The target is a putative ModE-family transcriptional regulator from Pseudomonadota.

Target sequence: MMNDPRISLRLHFESGLTFGRGKADLLQAIDEEGSISAAGRRMGMSYRRAWSLVEEMNLHFATPLVDSSRGGAKGGGAQLTERGRQALSDYRALEALLRDQGAGLLARLRGSQRSASS

Starting nanobody, numbered sequentially along its chain: QVQLQESGGGLVQAGGSLRLSCAVSGIESNKRLGYWYRQAPGKQRELVAIIISKKITWYADSAKGRFTISRDNTKNTVYLQMDNLKPEDTAVYYCNAETKSDTYWGQGTQVTVSS

Modelled complex:
Amino acid sequence: MMNDPRISLRLHFESGLTFGRGKADLLQAIDEEGSISAAGRRMGMSYRRAWSLVEEMNLHFATPLVDSSRGGAKGGGAQLTERGRQALSDYRALEALLRDQGAGLLARLRGSQRSASS
Amino acid sequence: QVQLQESGGGLVQAGGSLRLSCAVSGIESNKRLGYWYRQAPGKQRELVAIIISKKITWYADSAKGRFTISRDNTKNTVYLQMDNLKPEDTAVYYCNAETKSDTYWGQGTQVTVSS
């Protein structure tokens, strides 16, 4: 059986920000959907929660990751900034590096798991 | 079942160009990331490029400015355009696809850059 353990990568910044798969997935959804509300729905979270996560990221990075200035009374319209695209791409590269470079270690850890009863 | 087939490798002189292709079957292209890796003789495999979405890509320092990753969702194919090739780019190039529970690799395509 070839099910390696999933890696949950979370970065902890000195500012107190954590940045993990959930925030990366939200950034990607915003890029693909073009709005925070649509991205939130795709991820199964409320608009308020999606917006709160965006505000947290925008507060902690030197420049905002998400630009929603196009939005109107409706609360739509958002896109990643250059910083946001870079943050997302760097995070995905880190995930890929861990998975590839650690494949042997992951397989060894998987192989040491207790077998399920028949 | 997910299957990946790389093509487009070959022998080229330094300064030349090649375009690698990775045809993917068994998984929808809009639900996965596209990756290119390479492995030179005697070296550890290294990540070369990622395409996350139409406008979001990542490149290793060794590739930036020379390589371009792209994707055609209608053909379910990921490309790596390699320009200004150098002998140090000589390697077997692999594409990679990831599902929620598993990672799939192609067989690789050899790129050889003569000095």
């Amino acid at each position: 059986m070839m099910n390696d353990p999933r890696i949950s990568l979370r970065l902890h910044f000195e500012s107190g920000l954590t940045f993990g798969r959930g925030k990366a997935d939200l950034l990607q959804a915003i890029d693909e959907e073009g709005s925070i509300s649509a991205a939130g729905r795709r991820m199964g979270m409320s608009y308020r929660r999606a917006w709160s996560l965006v505000e947290e990221m925008n507060l902690h990075f030197a420049t905002p990751l998400v630009d929603s200035s196009r939005g109107g009374a409706k609360g739509g319209g958002a896109q990643l900034t250059e910083r946001g695209r870079q943050a997302l791409s760097d995070y995905r590269a880190l995930e890929a590096l861990l998975r590839d470079q650690g494949a042997g270690l992951l397989a060894r850890l998987r192989g040491s798991q207790r077998s399920a009863s028949s | 079942q997910v299957q990946l087939q790389e093509s487009g490798g070959g022998l080229v002189q330094a300064g030349g160009s090649l375009r690698l292709s990775c045809a993917v079957s068994g998984i929808e292209s809009n639900k996965r990331l596209g990756y290119w890796y390479r492995q030179a003789p005697g070296k550890q495999r290294e990540l070369v490029a990622i395409i996350i979405s139409k406008k979001i890509t990542w490149y290793a320092d060794s590739a930036k400015g020379r390589f371009t990753i792209s994707r055609d969702n209608t053909k379910n194919t990921v490309y790596l355009q390699m320009d200004n090739l150098k002998p140090e780019d000589t390697a077997v190039y692999y594409c990679n696809a990831e599902t929620k529970s598993d990672t799939y690799w192609g067989q690789g395509t050899q790129v050889t850059v003569s000095s």

All structures and binding effects described here are computed predictions, and none is an experimental measurement.

The starting nanobody is the first template, the design a candidate has to beat. The first swap is Ile52Asp in CDR2, where isoleucine nestles among the target's Gln28, Leu88, Ser89 and Arg92. The result is a large predicted loss. The candidate cannot be placed on the target with confidence, probably because burying a charge among these helix residues costs too much.

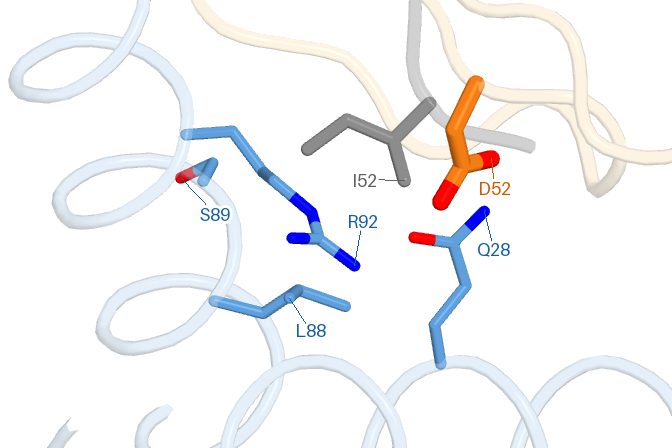
Ile52Asp overlaid on the template's pose, with the old side chain gray, the new one orange, and target Gln28, Leu88, Ser89 and Arg92 blue. The close-ups each come from a single predicted structure, whose polar contacts are dashed; the description keeps to bonds found in a majority of the models.

Ser101Gln changes a CDR3 serine that only grazes the target's Asn3. It is predicted to be harmless but no improvement, so the template stays. The glutamine finds no lasting partner, and binder Gln44 loses its hydrogen bond to the target's own Gln101, which suggests that this bond matters little.

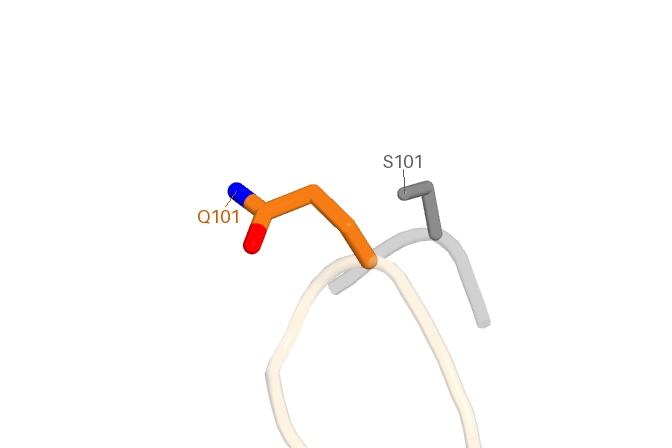
Ser101Gln, with the template overlaid on the new pose and no target residue near enough to draw.

Next door, Asp102Leu replaces a CDR3 aspartate that has no consistent contact with the target. This swap is predicted to be harmful. Leucine reaches target Asn3, binder Tyr37 and Leu47 gain contacts with target Ala96, and the backbone of binder Lys100 bonds to target Arg6. However, the Gln44 bond goes, and binder Trp58 leaves target Ser89. The added contacts may reflect a shifted fit more than a better one.

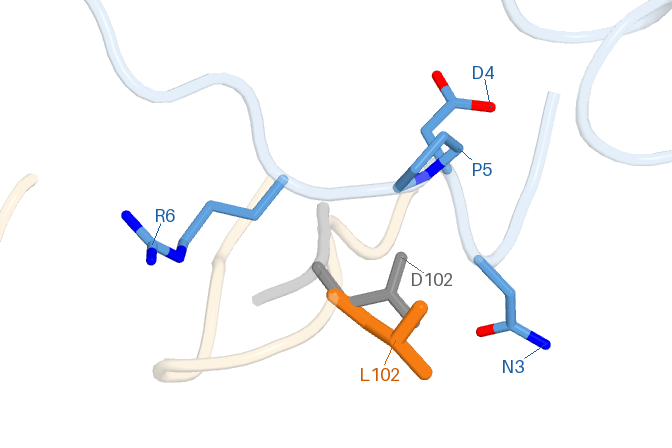
Asp102Leu beside target Asn3, Asp4, Pro5 and Arg6, with the template overlaid on the new pose.

In CDR1, Tyr35Lys replaces a tyrosine that rests on target Ala96 and hydrogen-bonds to target Arg99. Predicted binding is about unchanged, and the swap is set aside. Lysine merely brushes Ala96, and the binder's Gln44 bond is again absent, so the aromatic ring appears dispensable.

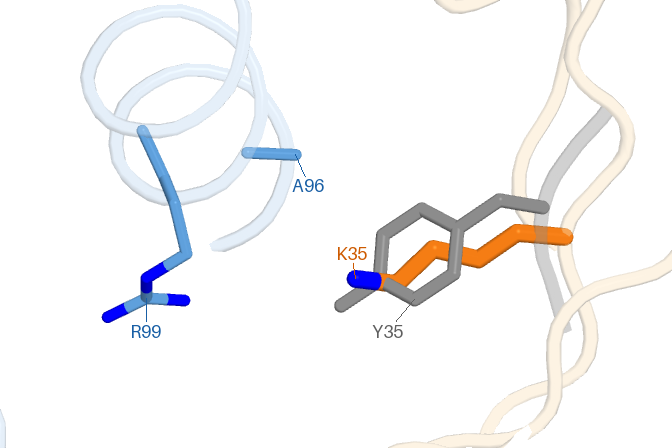
Tyr35Lys with target Ala96 and Arg99.

Trp58Tyr alters the CDR2 ring that lies across target Ser89 and Ala93. A predicted loss follows. Tyrosine keeps only the Ala93 contact, and the binder's Gln44 bond disappears. Since harmless swaps also lose that bond, the smaller ring's reduced coverage of the helix is the likelier cause.

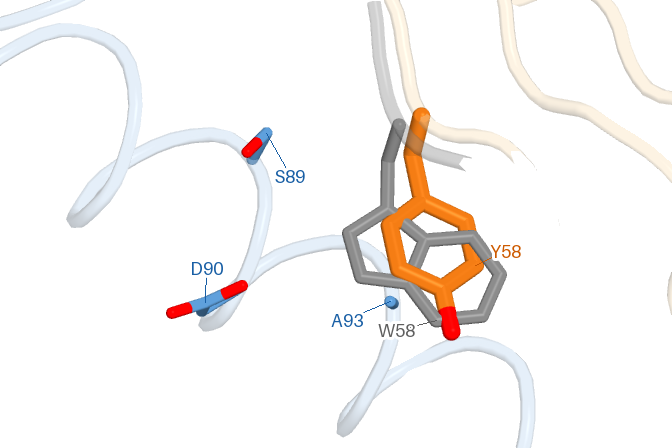
Trp58Tyr with target Ser89, Asp90 and Ala93.

Ser53Thr adds a methyl group to a CDR2 serine that hydrogen-bonds to target Asp31. It brings a predicted gain, and this candidate becomes the template. Threonine keeps the bond while fitting against target Gln28, Asp31 and Glu32, and binder Lys55 forms a salt bridge with Asp31. The methyl seems to fill spare room without disturbing the hydroxyl.

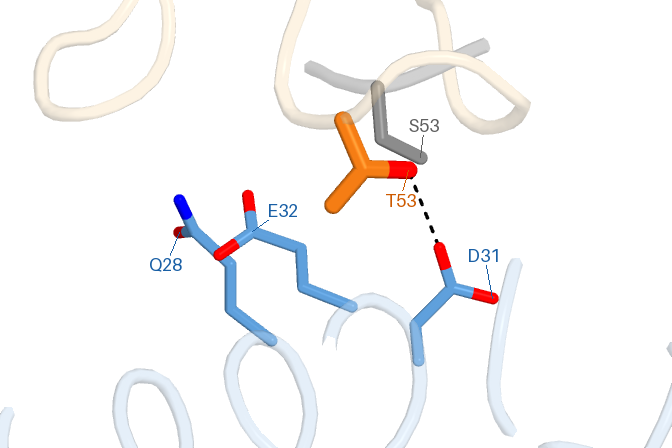
Ser53Thr with target Gln28, Asp31 and Glu32.

Thr53Val exchanges the new threonine's hydroxyl, the partner of target Asp31, for another methyl. The predicted loss is large. Valine touches only target Glu32, and the binder loses both the Lys55 salt bridge and a hydrogen bond from its Ile52 backbone to target Gln28. Because valine and threonine are nearly the same shape, the comparison points to the hydroxyl as the important group.

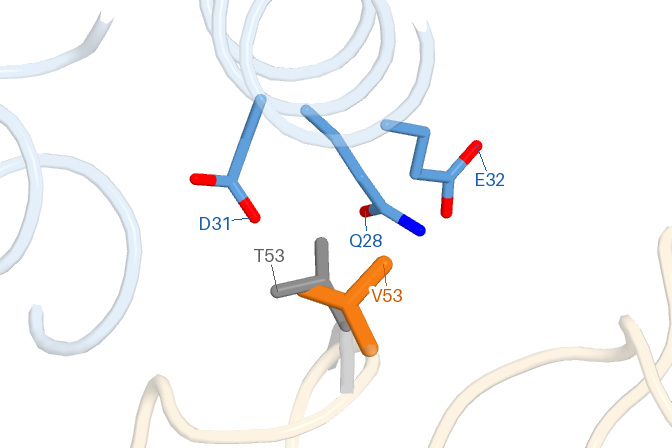
Thr53Val with target Gln28, Asp31 and Glu32.

Tyr35Asp returns to the CDR1 tyrosine, which in this template leans on target Ala96. The swap is predicted to be very harmful. No reliable binding arrangement emerges. Given that lysine is tolerated here, the trouble may lie in aspartate's short reach or negative charge.

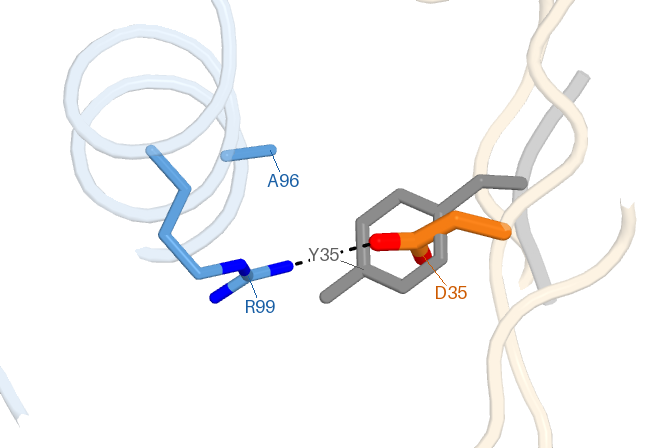
Tyr35Asp with target Ala96 and Arg99.

Ile52Asn puts a neutral amide where the CDR2 isoleucine meets target Gln28, Leu88, Ser89 and Arg92. Here the outcome is a heavy predicted loss, with no trustworthy model of the complex. Charge alone therefore seems not to explain the aspartate result at this position, which probably needs a well-fitted nonpolar side chain.

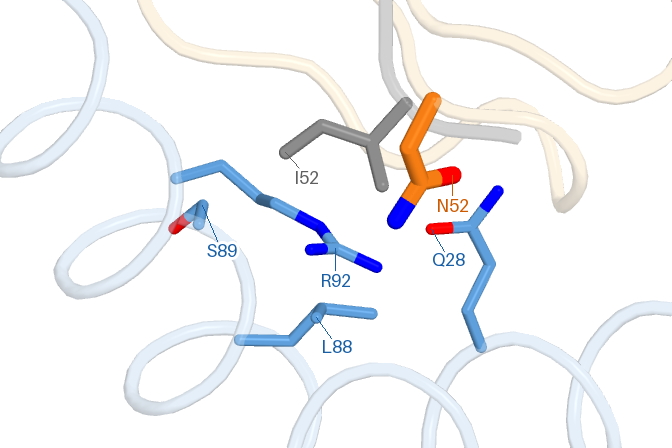
Ile52Asn overlaid on the template's pose, with target Gln28, Leu88, Ser89 and Arg92.

Ile50Leu moves the branch point of a CDR2 side chain that sits against target Ala93. It is predicted to be harmful. Leucine contacts target Arg92 instead, suggesting that equal size and hydrophobicity do not make up for a different shape.

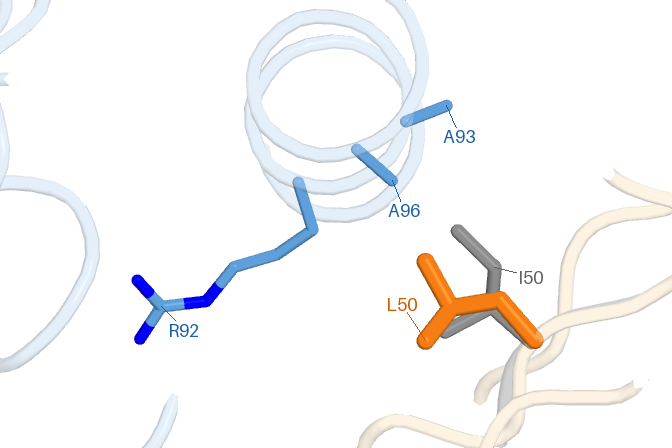
Ile50Leu with target Arg92, Ala93 and Ala96.

Further along CDR2, Ile56Thr replaces an isoleucine lying against target Asp31 and Arg85. The swap is predicted to be helpful and joins Ser53Thr in the template. Threonine hydrogen-bonds to Asp31 and touches target Arg85 and Leu88, although the binder gives up its Lys55 salt bridge and Ile52 backbone bond. A hydroxyl is plausibly a better neighbor for the carboxylate than a hydrocarbon is.

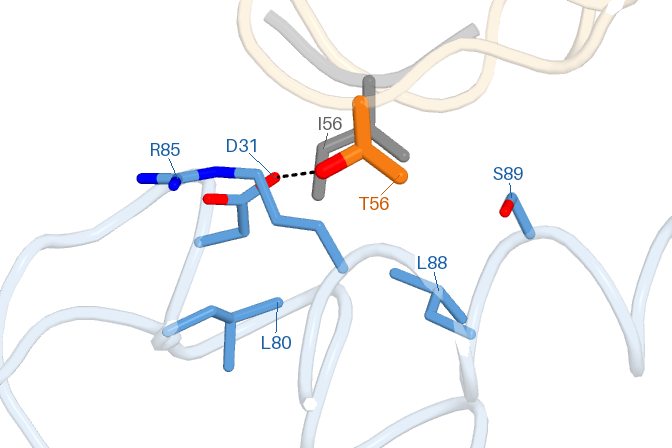
Ile56Thr with target Asp31, Leu80, Arg85, Leu88 and Ser89.

Ile50Phe brings an aromatic ring to the CDR2 position facing target Ala93. This candidate shows a large predicted loss. The ring reaches both Arg92 and Ala93 of the target, but binder Leu47 parts from target Leu97, and binder Thr53 from target Gln28. The extra bulk may wedge the surfaces apart.

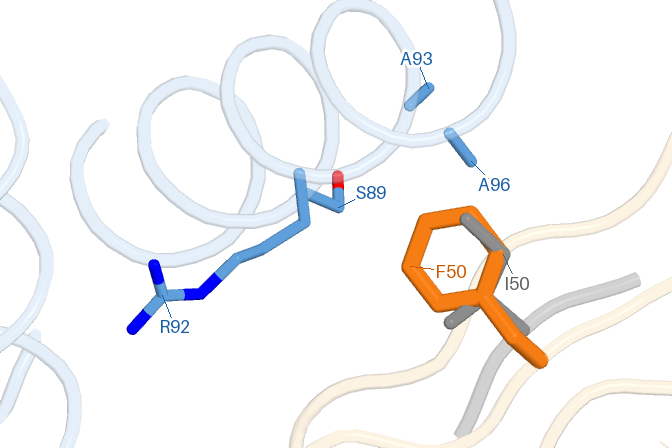
Ile50Phe with target Ser89, Arg92, Ala93 and Ala96.

With Ile52Arg, a long, positive side chain replaces the isoleucine amid target Gln28, Leu88, Ser89 and Arg92. It is predicted to be severely harmful. The binder's placement becomes uncertain, perhaps because arginine crowds the site and brings a like charge close to Arg92.

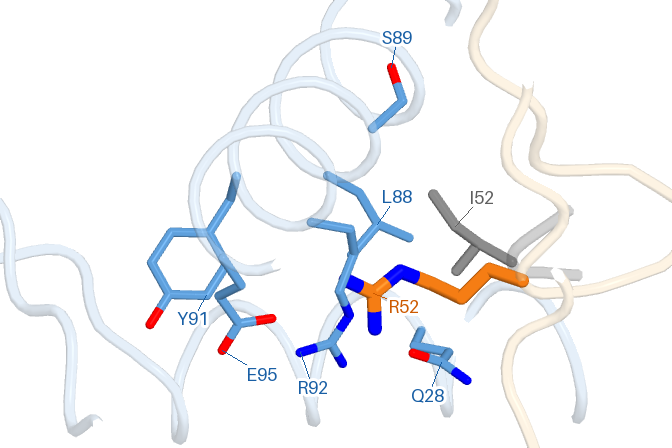
Ile52Arg overlaid on the template's pose, with target Gln28, Leu88, Ser89, Tyr91, Arg92 and Glu95.

Lys100Ser shortens a CDR3 lysine in marginal contact with target Arg6. The prediction is essentially level, and the template keeps its lysine. Serine is just as loosely engaged with Arg6, so this side chain probably contributes little.

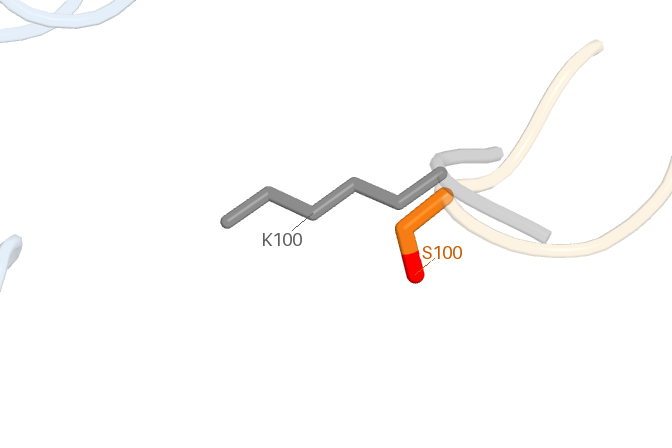
Lys100Ser, with no target residue close enough to show.

Ile52Leu substitutes an isomer for the isoleucine that contacts target Gln28, Leu88, Ser89 and Arg92. A large predicted loss results. Leucine retains the last three contacts and forms a backbone hydrogen bond to Gln28, but neither it nor binder Thr53 now fits snugly against that glutamine. Isoleucine's branching close to the backbone may be needed, though these modest contact changes hardly explain the size of the effect.

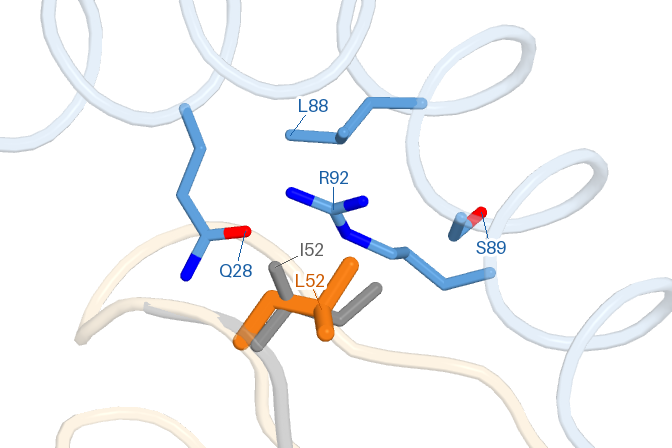
Ile52Leu with target Gln28, Leu88, Ser89 and Arg92.

Thr53Ser restores the original residue where threonine bonds to target Asp31 and also touches target Gln28 and Glu32. The reversal is predicted to be harmful. Serine keeps the bond and the Glu32 contact, and binder Ile52 regains its backbone bond, but the close fit of position 53 against Gln28 and Asp31 is gone. This supports a role for the methyl alongside the hydroxyl.

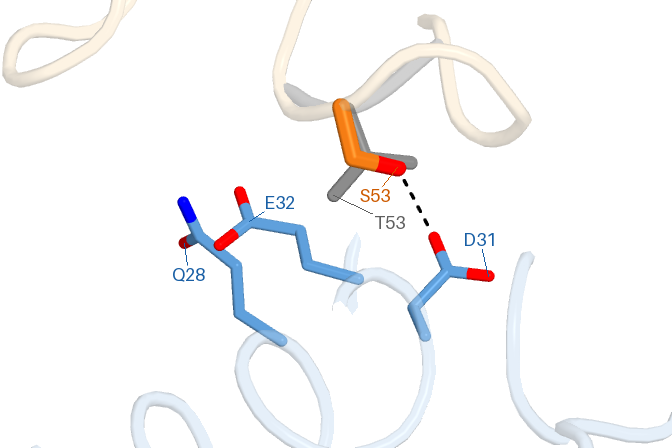
Thr53Ser with target Gln28, Asp31 and Glu32.

Thr56Glu changes the other CDR2 threonine bonded to target Asp31, which also touches target Arg85 and Leu88. The predicted loss is steep, and no dependable complex is found. Glutamate probably trades a hydrogen-bond donor for repulsion from Asp31.

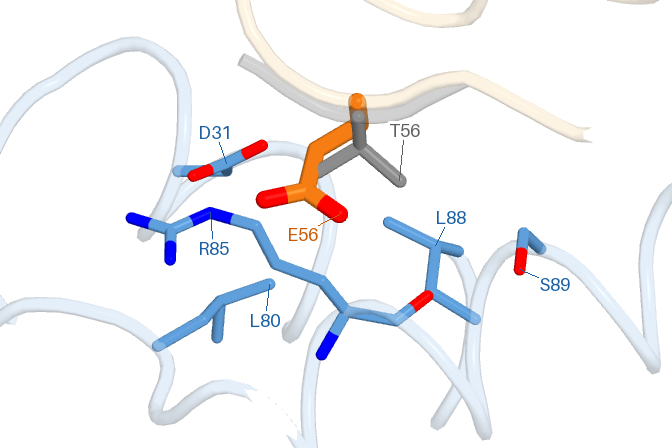
Thr56Glu overlaid on the template's pose, with target Asp31, Leu80, Arg85, Leu88 and Ser89.

Thr57Leu enlarges a CDR2 residue that skims target Ser89. It is predicted to be harmless, with no benefit, and is not adopted. Leucine makes the same faint contact, suggesting that this side chain lies outside the main binding surface.

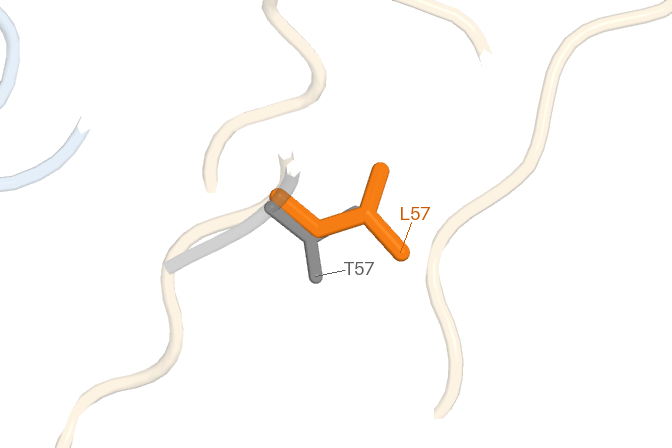
Thr57Leu, with no target residue within drawing range.

The best design carries Ser53Thr and Ile56Thr. It shows a large predicted gain over the starting nanobody, and its interface is modelled with confidence.

Final sequence: QVQLQESGGGLVQAGGSLRLSCAVSGIESNKRLGYWYRQAPGKQRELVAIIITKKTTWYADSAKGRFTISRDNTKNTVYLQMDNLKPEDTAVYYCNAETKSDTYWGQGTQVTVSS

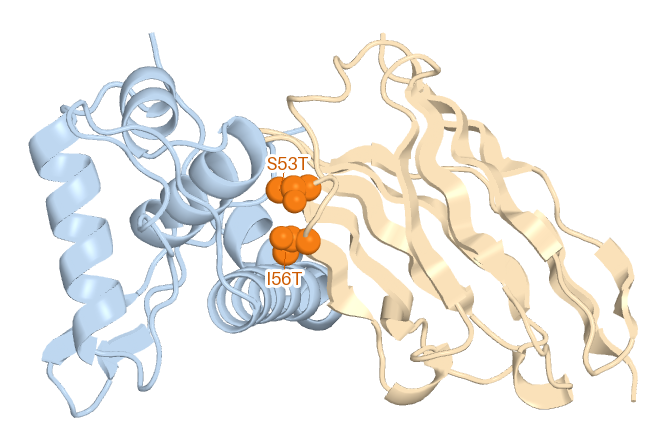
The final complex, with the target pale blue, the binder pale orange, and the Ser53Thr and Ile56Thr side chains as orange spheres.

The predictions favor a binder whose CDR2 fits closely against the target's helices. Binder positions 53 and 56 do best with threonine, which offers target Asp31 a hydroxyl while making compact contacts around it. Positions 50 and 52 prefer isoleucine over every alternative tried, even leucine, and position 58 prefers tryptophan's broad ring across target Ser89 and Ala93.

Outside CDR2, binder Tyr37 and Arg45 meet target Asp100, binder Leu47 rests on target Leu97, and binder Glu98 pairs with target Arg99, though no swap tests these residues directly. Binder positions 57, 100 and 101 appear permissive, and position 35 accepts tyrosine or lysine.

In the binder, the predictions argue against polar or charged residues at 52, extra bulk at 50, removing the hydroxyl or methyl at 53, acidic residues at 35 or 56, and leucine at 102. They favor keeping the nonpolar fit intact and placing small hydrogen-bond donors beside target Asp31.